# Reading the interface between a minibinder and an OsmC family protein

The target is an OsmC family protein from Actinomycetes: MTVVYQTTATSTGEGRNGRSRTDDGVLDLALTTPRPGAGPGDPTNPEQLFAAGYAACFHSALKNLAKAAGVDATDSSVSVQIGLVKGEDGFHLAAAITGELPRADRAAAADLLEQAHQRCPYSKAIRGNVEVTLSVRDA

The starting minibinder, 73 residues long, is: GKFPYSVEELYERFKELQKEAIYLPRKEAIPKLKEALEILEDALEQTDDESMKIKLNFFINVVKNNIEHLEKQ

The predicted pose of the binder on its target:
Amino acid sequence: MTVVYQTTATSTGEGRNGRSRTDDGVLDLALTTPRPGAGPGDPTNPEQLFAAGYAACFHSALKNLAKAAGVDATDSSVSVQIGLVKGEDGFHLAAAITGELPRADRAAAADLLEQAHQRCPYSKAIRGNVEVTLSVRDA
Amino acid sequence: GKFPYSVEELYERFKELQKEAIYLPRKEAIPKLKEALEILEDALEQTDDESMKIKLNFFINVVKNNIEHLEKQ
């Protein structure tokens, strides 16, 4: 087992109302509790950061699998919805992943999403712990 | 509820319907997802567990958005 890439993020201040920064300074983000009317330029939150990272990672796995299968993934997209759910032992996440492959039929897209869900490092990290649904959006 | 199932059984049925719908053509996926929505709504009516209510509402929103998108195609 070999570490291919390593990065560190540090949270300071009040956590969800604080600041998160990576050591290289690529991310330097203010965070706040989401509120009605939030929009561009507002601070982010841990759920948005998880959703953004997951969508990108999943999409890369999907495109690699599509290429290997000879399926055209041009103009494809992946959306990840993250819900914060309170359970018996505290807060948990729920996820819904929607894939759009405009150049593929639904069955091929569905199969690729299932395979991507097996391969994606985020999916592997949360398997057996976070409820995840998959959906195909027609173009 | 509307269905003769526990909340947990309804939730498992929802997951099965959602999984089936992903592979179906649009015309067949829509009624399958509408059934999934009814199952989620029945589970929401039955449960008094706040954690389950929040999770059910999250997936109700997901399914409604999926139906809406497919109907506009």

The site on the target spans strands carrying Q81 to K86, A94 to T98 and T133 to R137, the loop residues E131 and D138, and a helical stretch from R106 to E114. The binder meets it mainly with helices 1 and 3. Every residue named here with a number above 73 is the target's, and the rest are the binder's.

The structures and outcomes are all predictions, with no measured affinity behind them. Each mutant is made from, and compared with, the best design so far, the incumbent.

## Helix 3 against the strands

The first mutant combines Y11K and F58V, and computed binding goes down. In the incumbent, Y11 on helix 1 hydrogen-bonds to target E131, while the F58 ring on helix 3 lies across Q81 to G83 and A94 to A96. Valine probably covers too little of this glycine- and alanine-rich surface, but the mutant cannot be placed reliably, and either substitution could be responsible.

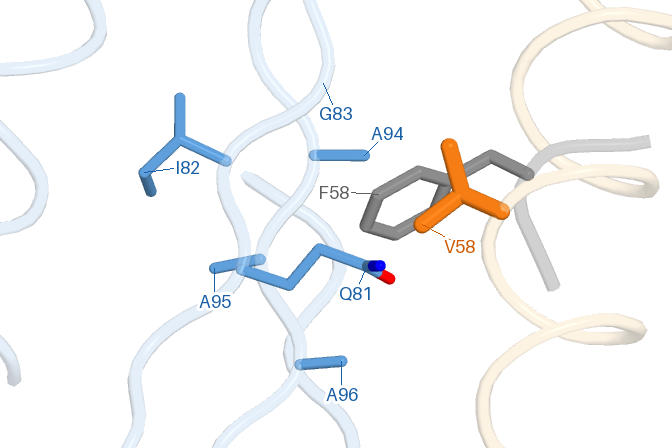
F58V beside target Q81 to G83 and A94 to A96, with the old side chain gray, the new one orange and target residues blue. The close-ups each come from a single predicted structure, whose polar contacts are dashed; a bond that most other predictions lack is treated as absent in the text.

With F58I and N65R, computed binding also goes down. Isoleucine keeps position 58 hydrophobic but gives up the flat ring, while arginine replaces an asparagine that only grazes target Q81. No dependable complex emerges, so blaming the ring remains an inference.

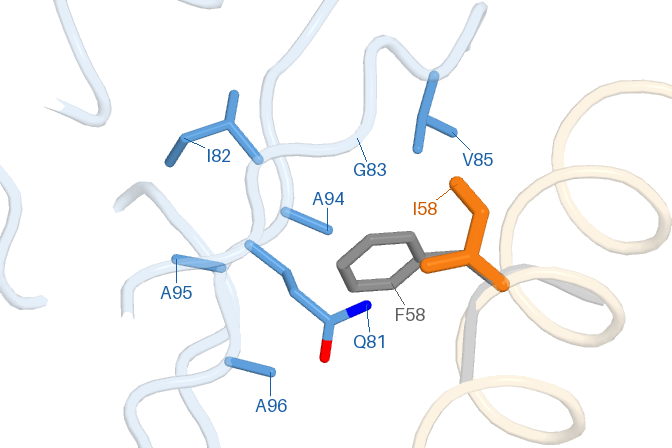
F58I, laid onto the earlier design's pose, with target Q81 to G83, V85 and A94 to A96.

Pairing E16K with F59D sends computed binding down. E16 has no lasting contact, whereas F59 rests against target A94, E131 and T133. The mutant's placement is uncertain, but an aspartate would plausibly lose that packing and repel E131.

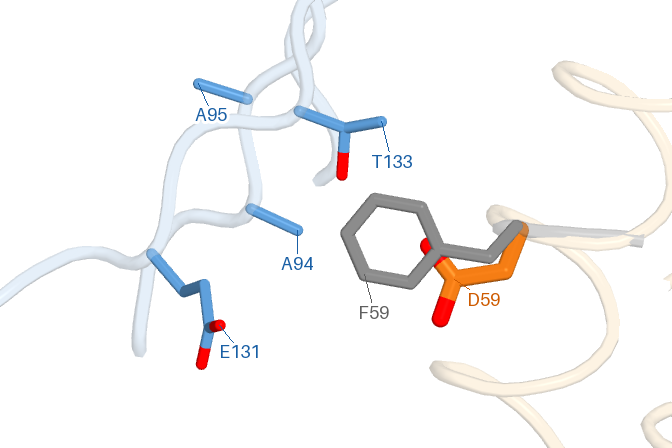
F59D near target A94, A95, E131 and T133.

V62L comes alone, and computed binding goes down. V62 sits on target A96, and with leucine the binder finds no convincing position. Space here may be too tight for a longer side chain. The starting design remains the incumbent.

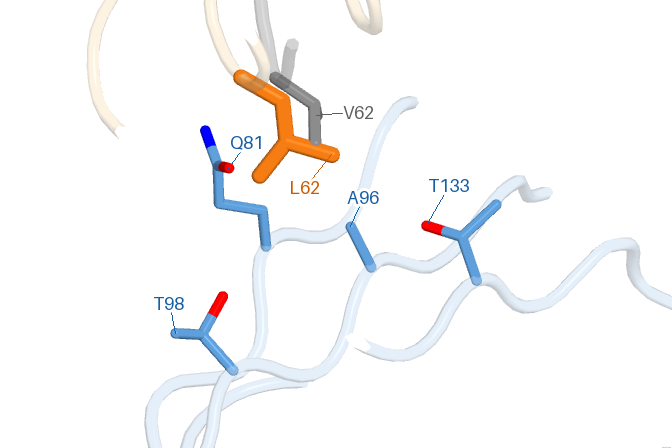
V62L with target Q81, A96, T98 and T133.

## The target helix and the neighboring strand

With I22M, computed binding goes up. Methionine keeps isoleucine's contacts with target A110 and L134 to V136 and also reaches E114, suggesting that a longer, flexible chain better fills the space between helix and strand. Nearby, binder K19 gains a salt bridge to E114, while Q18 loses its packing against T133 and its hydrogen bond to the L134 backbone. I22M is carried forward.

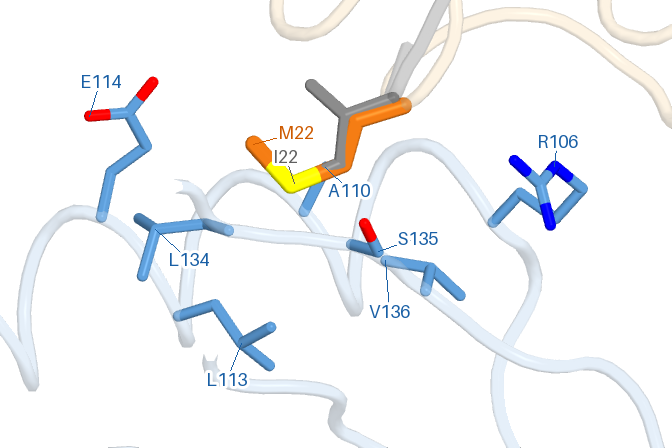
I22M among target A110, L113, E114 and L134 to V136.

H69N leaves computed binding about where it was. Asparagine still leans on target R137 and hydrogen-bonds to the D138 backbone, so the lost packing against D138 seems to matter little. The incumbent stays.

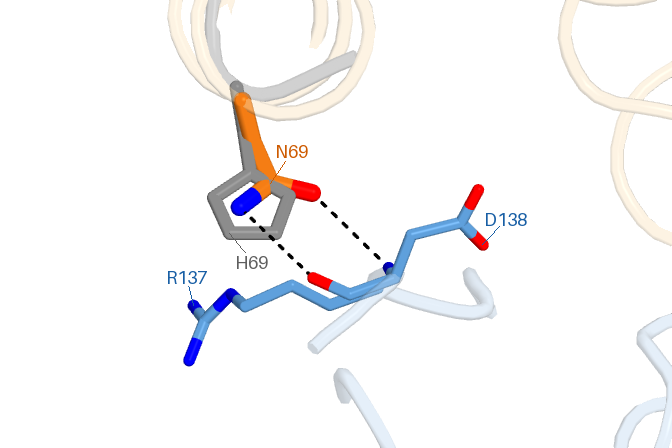
H69N beside target R137 and D138.

When Q18M accompanies H69N, computed binding goes up. N69 behaves as before, which points to Q18M, at least in this pairing. Methionine gives up glutamine's hydrogen bond to target S135 and merely brushes that residue, while binder L70 picks up a contact with R106. The contacts at position 18 do not themselves explain the gain. Both substitutions are kept.

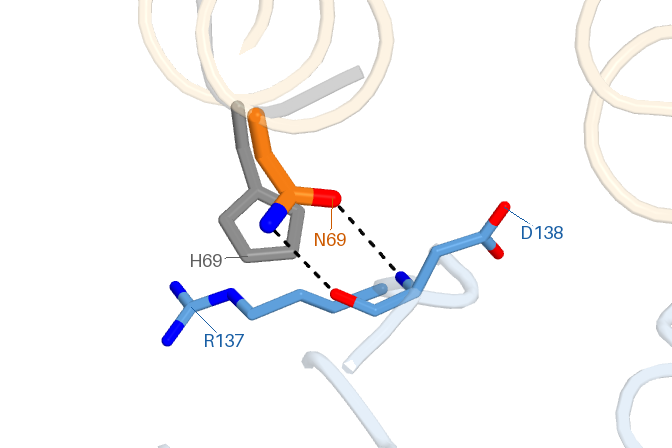
H69N in the double mutant, with target R137 and D138.

## Aromatic contacts and the binder's periphery

Y11F takes computed binding up and joins the incumbent. The ring still lies against target E131, but the hydroxyl and its hydrogen bond are gone. That bond may not repay the cost of stripping water from the hydroxyl and the carboxylate.

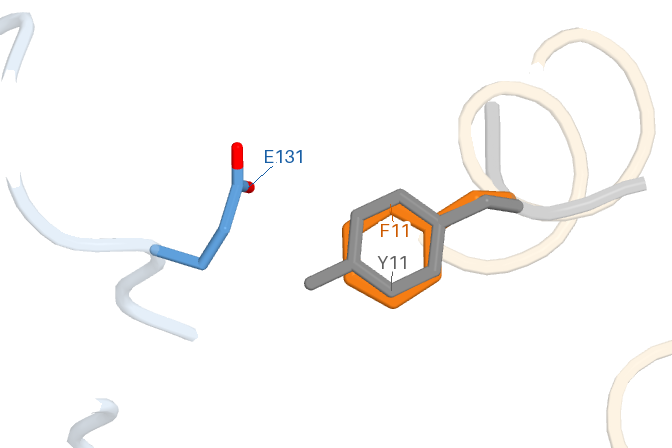
Y11F next to target E131.

For A21S with F58M, computed binding goes down. Position 21 hydrogen-bonds to target R106 through its backbone, which serine preserves. Methionine at 58 loses the ring's contacts with I82 and A96, although binder K55 now touches A94. Poorer coverage of the strands is the likelier cause and fits the valine and isoleucine mutants, though none changes F58 alone.

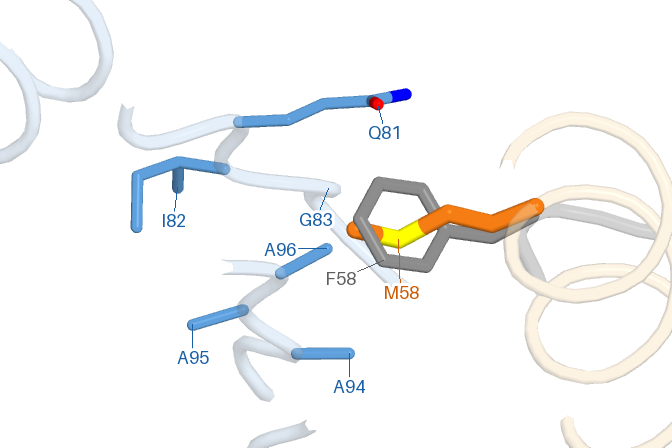
F58M over target Q81 to G83 and A94 to A96.

D48K makes no appreciable difference to computed binding and is not retained. Neither side chain at this loop position engages the target steadily, which probably explains why the charge can be reversed.

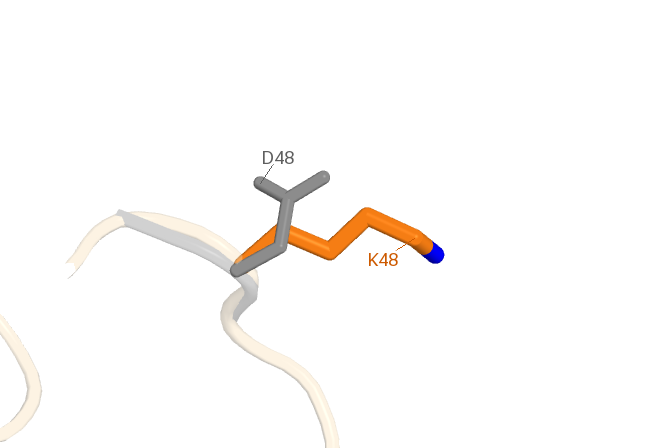
D48K, with no target residue near enough to draw.

Together, F11Y and N61M bring computed binding down. Tyrosine restores the hydrogen bond to target E131, methionine loses N61's light touch on Q81, and binder K55 gains packing against V85. The result agrees with the earlier preference for phenylalanine at 11, but N61M may contribute.

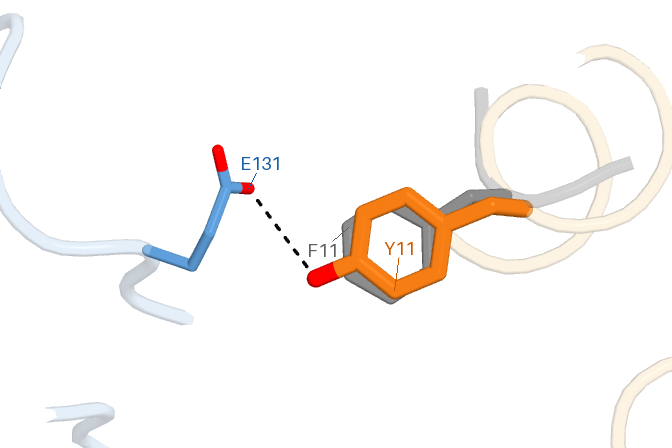
F11Y beside target E131.

## Around T133 and S135, and positions farther out

After M18N, computed binding holds about level, and the incumbent keeps methionine. Asparagine trades glancing contacts with target L134 and S135 for a hydrogen bond to the L134 backbone. Since a polar residue does about as well, hydrophobicity alone is unlikely to explain the earlier gain with Q18M.

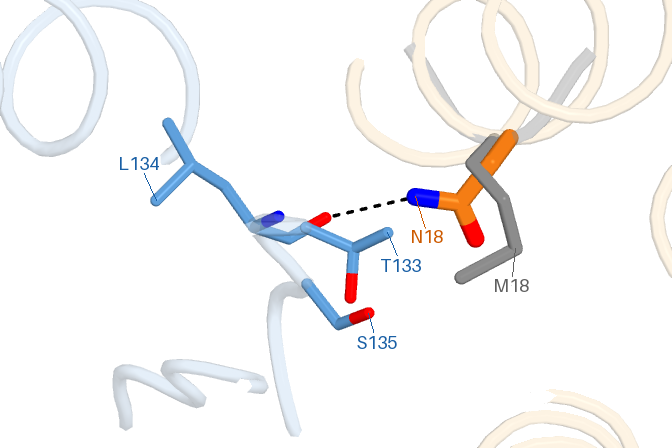
M18N along target T133, L134 and S135.

F3Y has little effect on computed binding and is set aside. Neither ring makes persistent contact from this loop, so the added hydroxyl apparently has no partner on the target.

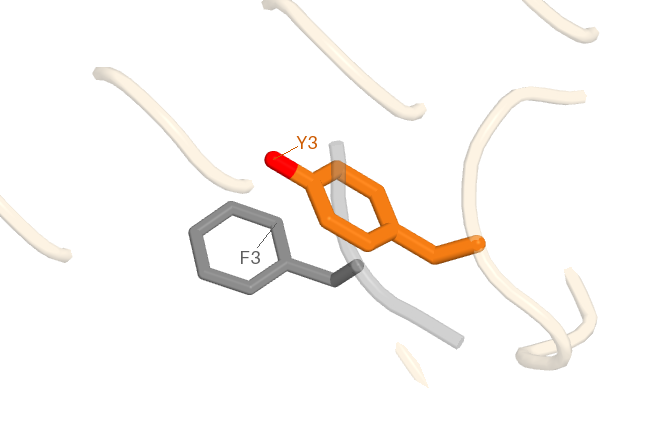
F3Y, with no target residue within drawing range.

The combination of E8P, M18N and V62A leaves computed binding essentially unchanged. Position 8 stays out of the interface, N18 again bonds to the target's L134 backbone, and alanine at 62 only skims Q81 and A96. Valine's firmer contact with A96 looks dispensable, unless opposing effects cancel. None of these passes to the incumbent.

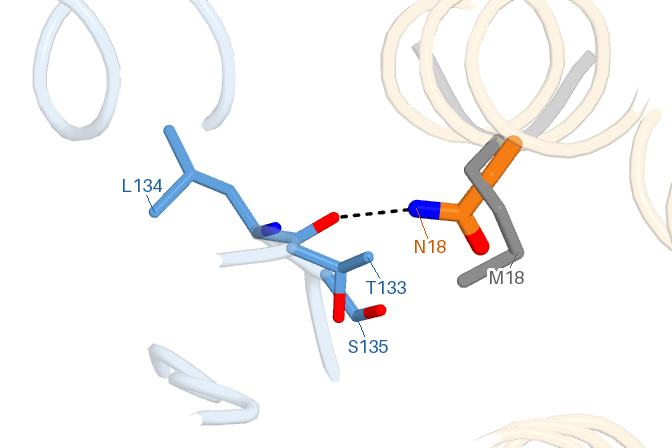
M18N in the triple mutant, with target T133 to S135.

With F14A, V62A and N66I, computed binding goes up, and this mutant becomes the incumbent. Isoleucine replaces N66's hydrogen bond to target S135 with packing against T98 and S135. Alanine at 14 gives up the ring's contact with T133, which binder K15 and M18 now touch, and A62 again sits lightly on Q81 and A96. The gain comes even though binder E12 ends up near the like-charged E131. Smaller side chains may let the helices settle while I66 adds nonpolar contact, but no single substitution can be credited.

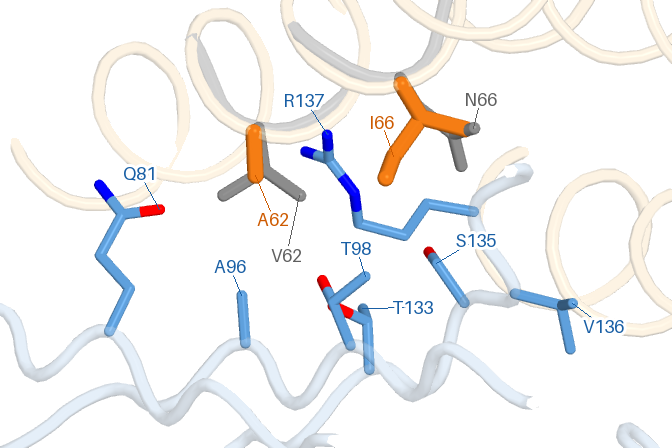
N66I and V62A facing target Q81, A96, T98, T133 and S135 to R137.

I39L with D48K keeps computed binding much the same, and neither is adopted. Both positions, one in helix 2 and one in a loop, lack steady contact with the target before and after.

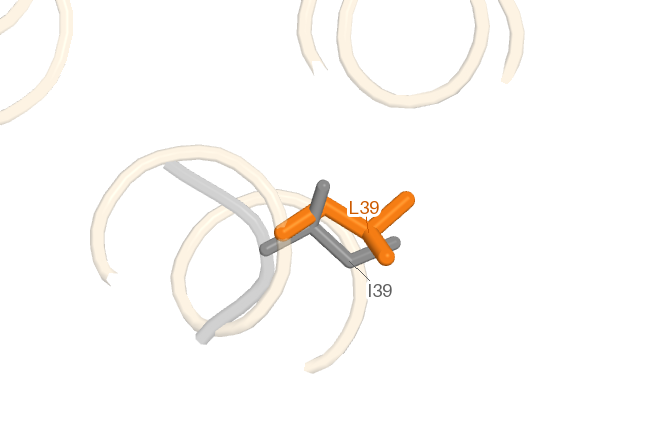
I39L, with no target residue close enough to show.

## The interface as a whole

The best design carries Y11F, F14A, Q18M, I22M, V62A, N66I and H69N, and its computed binding is far above that of the start, with a confidently predicted interface.

Its sequence is: GKFPYSVEELFERAKELMKEAMYLPRKEAIPKLKEALEILEDALEQTDDESMKIKLNFFINAVKNIIENLEKQ

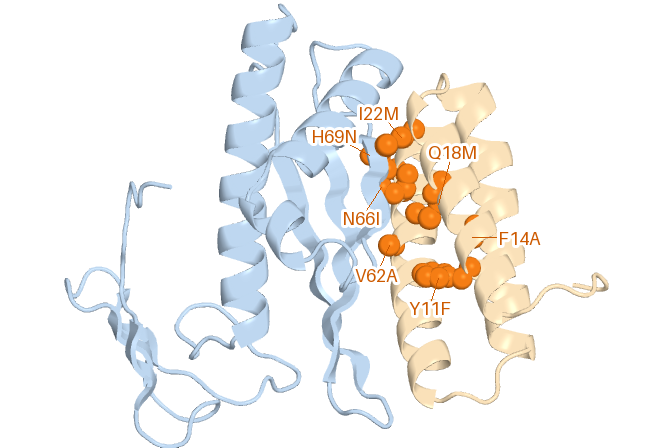
The final complex, with the target pale blue, the binder pale orange and side chains that differ from the start as orange spheres.

The predictions favor a nonpolar face on helix 3: phenylalanine at 58 over target G83 and A94 to A96, and another at 59 against A94 and T133. They also favor a small residue at 62 and, in combination with alanines at 14 and 62, isoleucine at 66 against T98 and S135.

On helix 1, they favor phenylalanine over tyrosine at 11, methionine at 22 between the target's helix and strand, and methionine or asparagine at 18. Asparagine and histidine serve about equally at 69. Around these, the modelled interface pairs binder K15, K19 and R26 with target E131, E114 and D138, respectively, lays Y23 against the target helix, and offers the backbone at 21 and 24 to R106, though none of these contacts is tested in isolation.

The predictions argue against leucine at 62 and, less directly, against removing the ring at 58 or putting an acid at 59. Nor is every hydrogen bond worth preserving: those from the starting side chains at 11, 18 and 66 all disappear as computed binding goes up.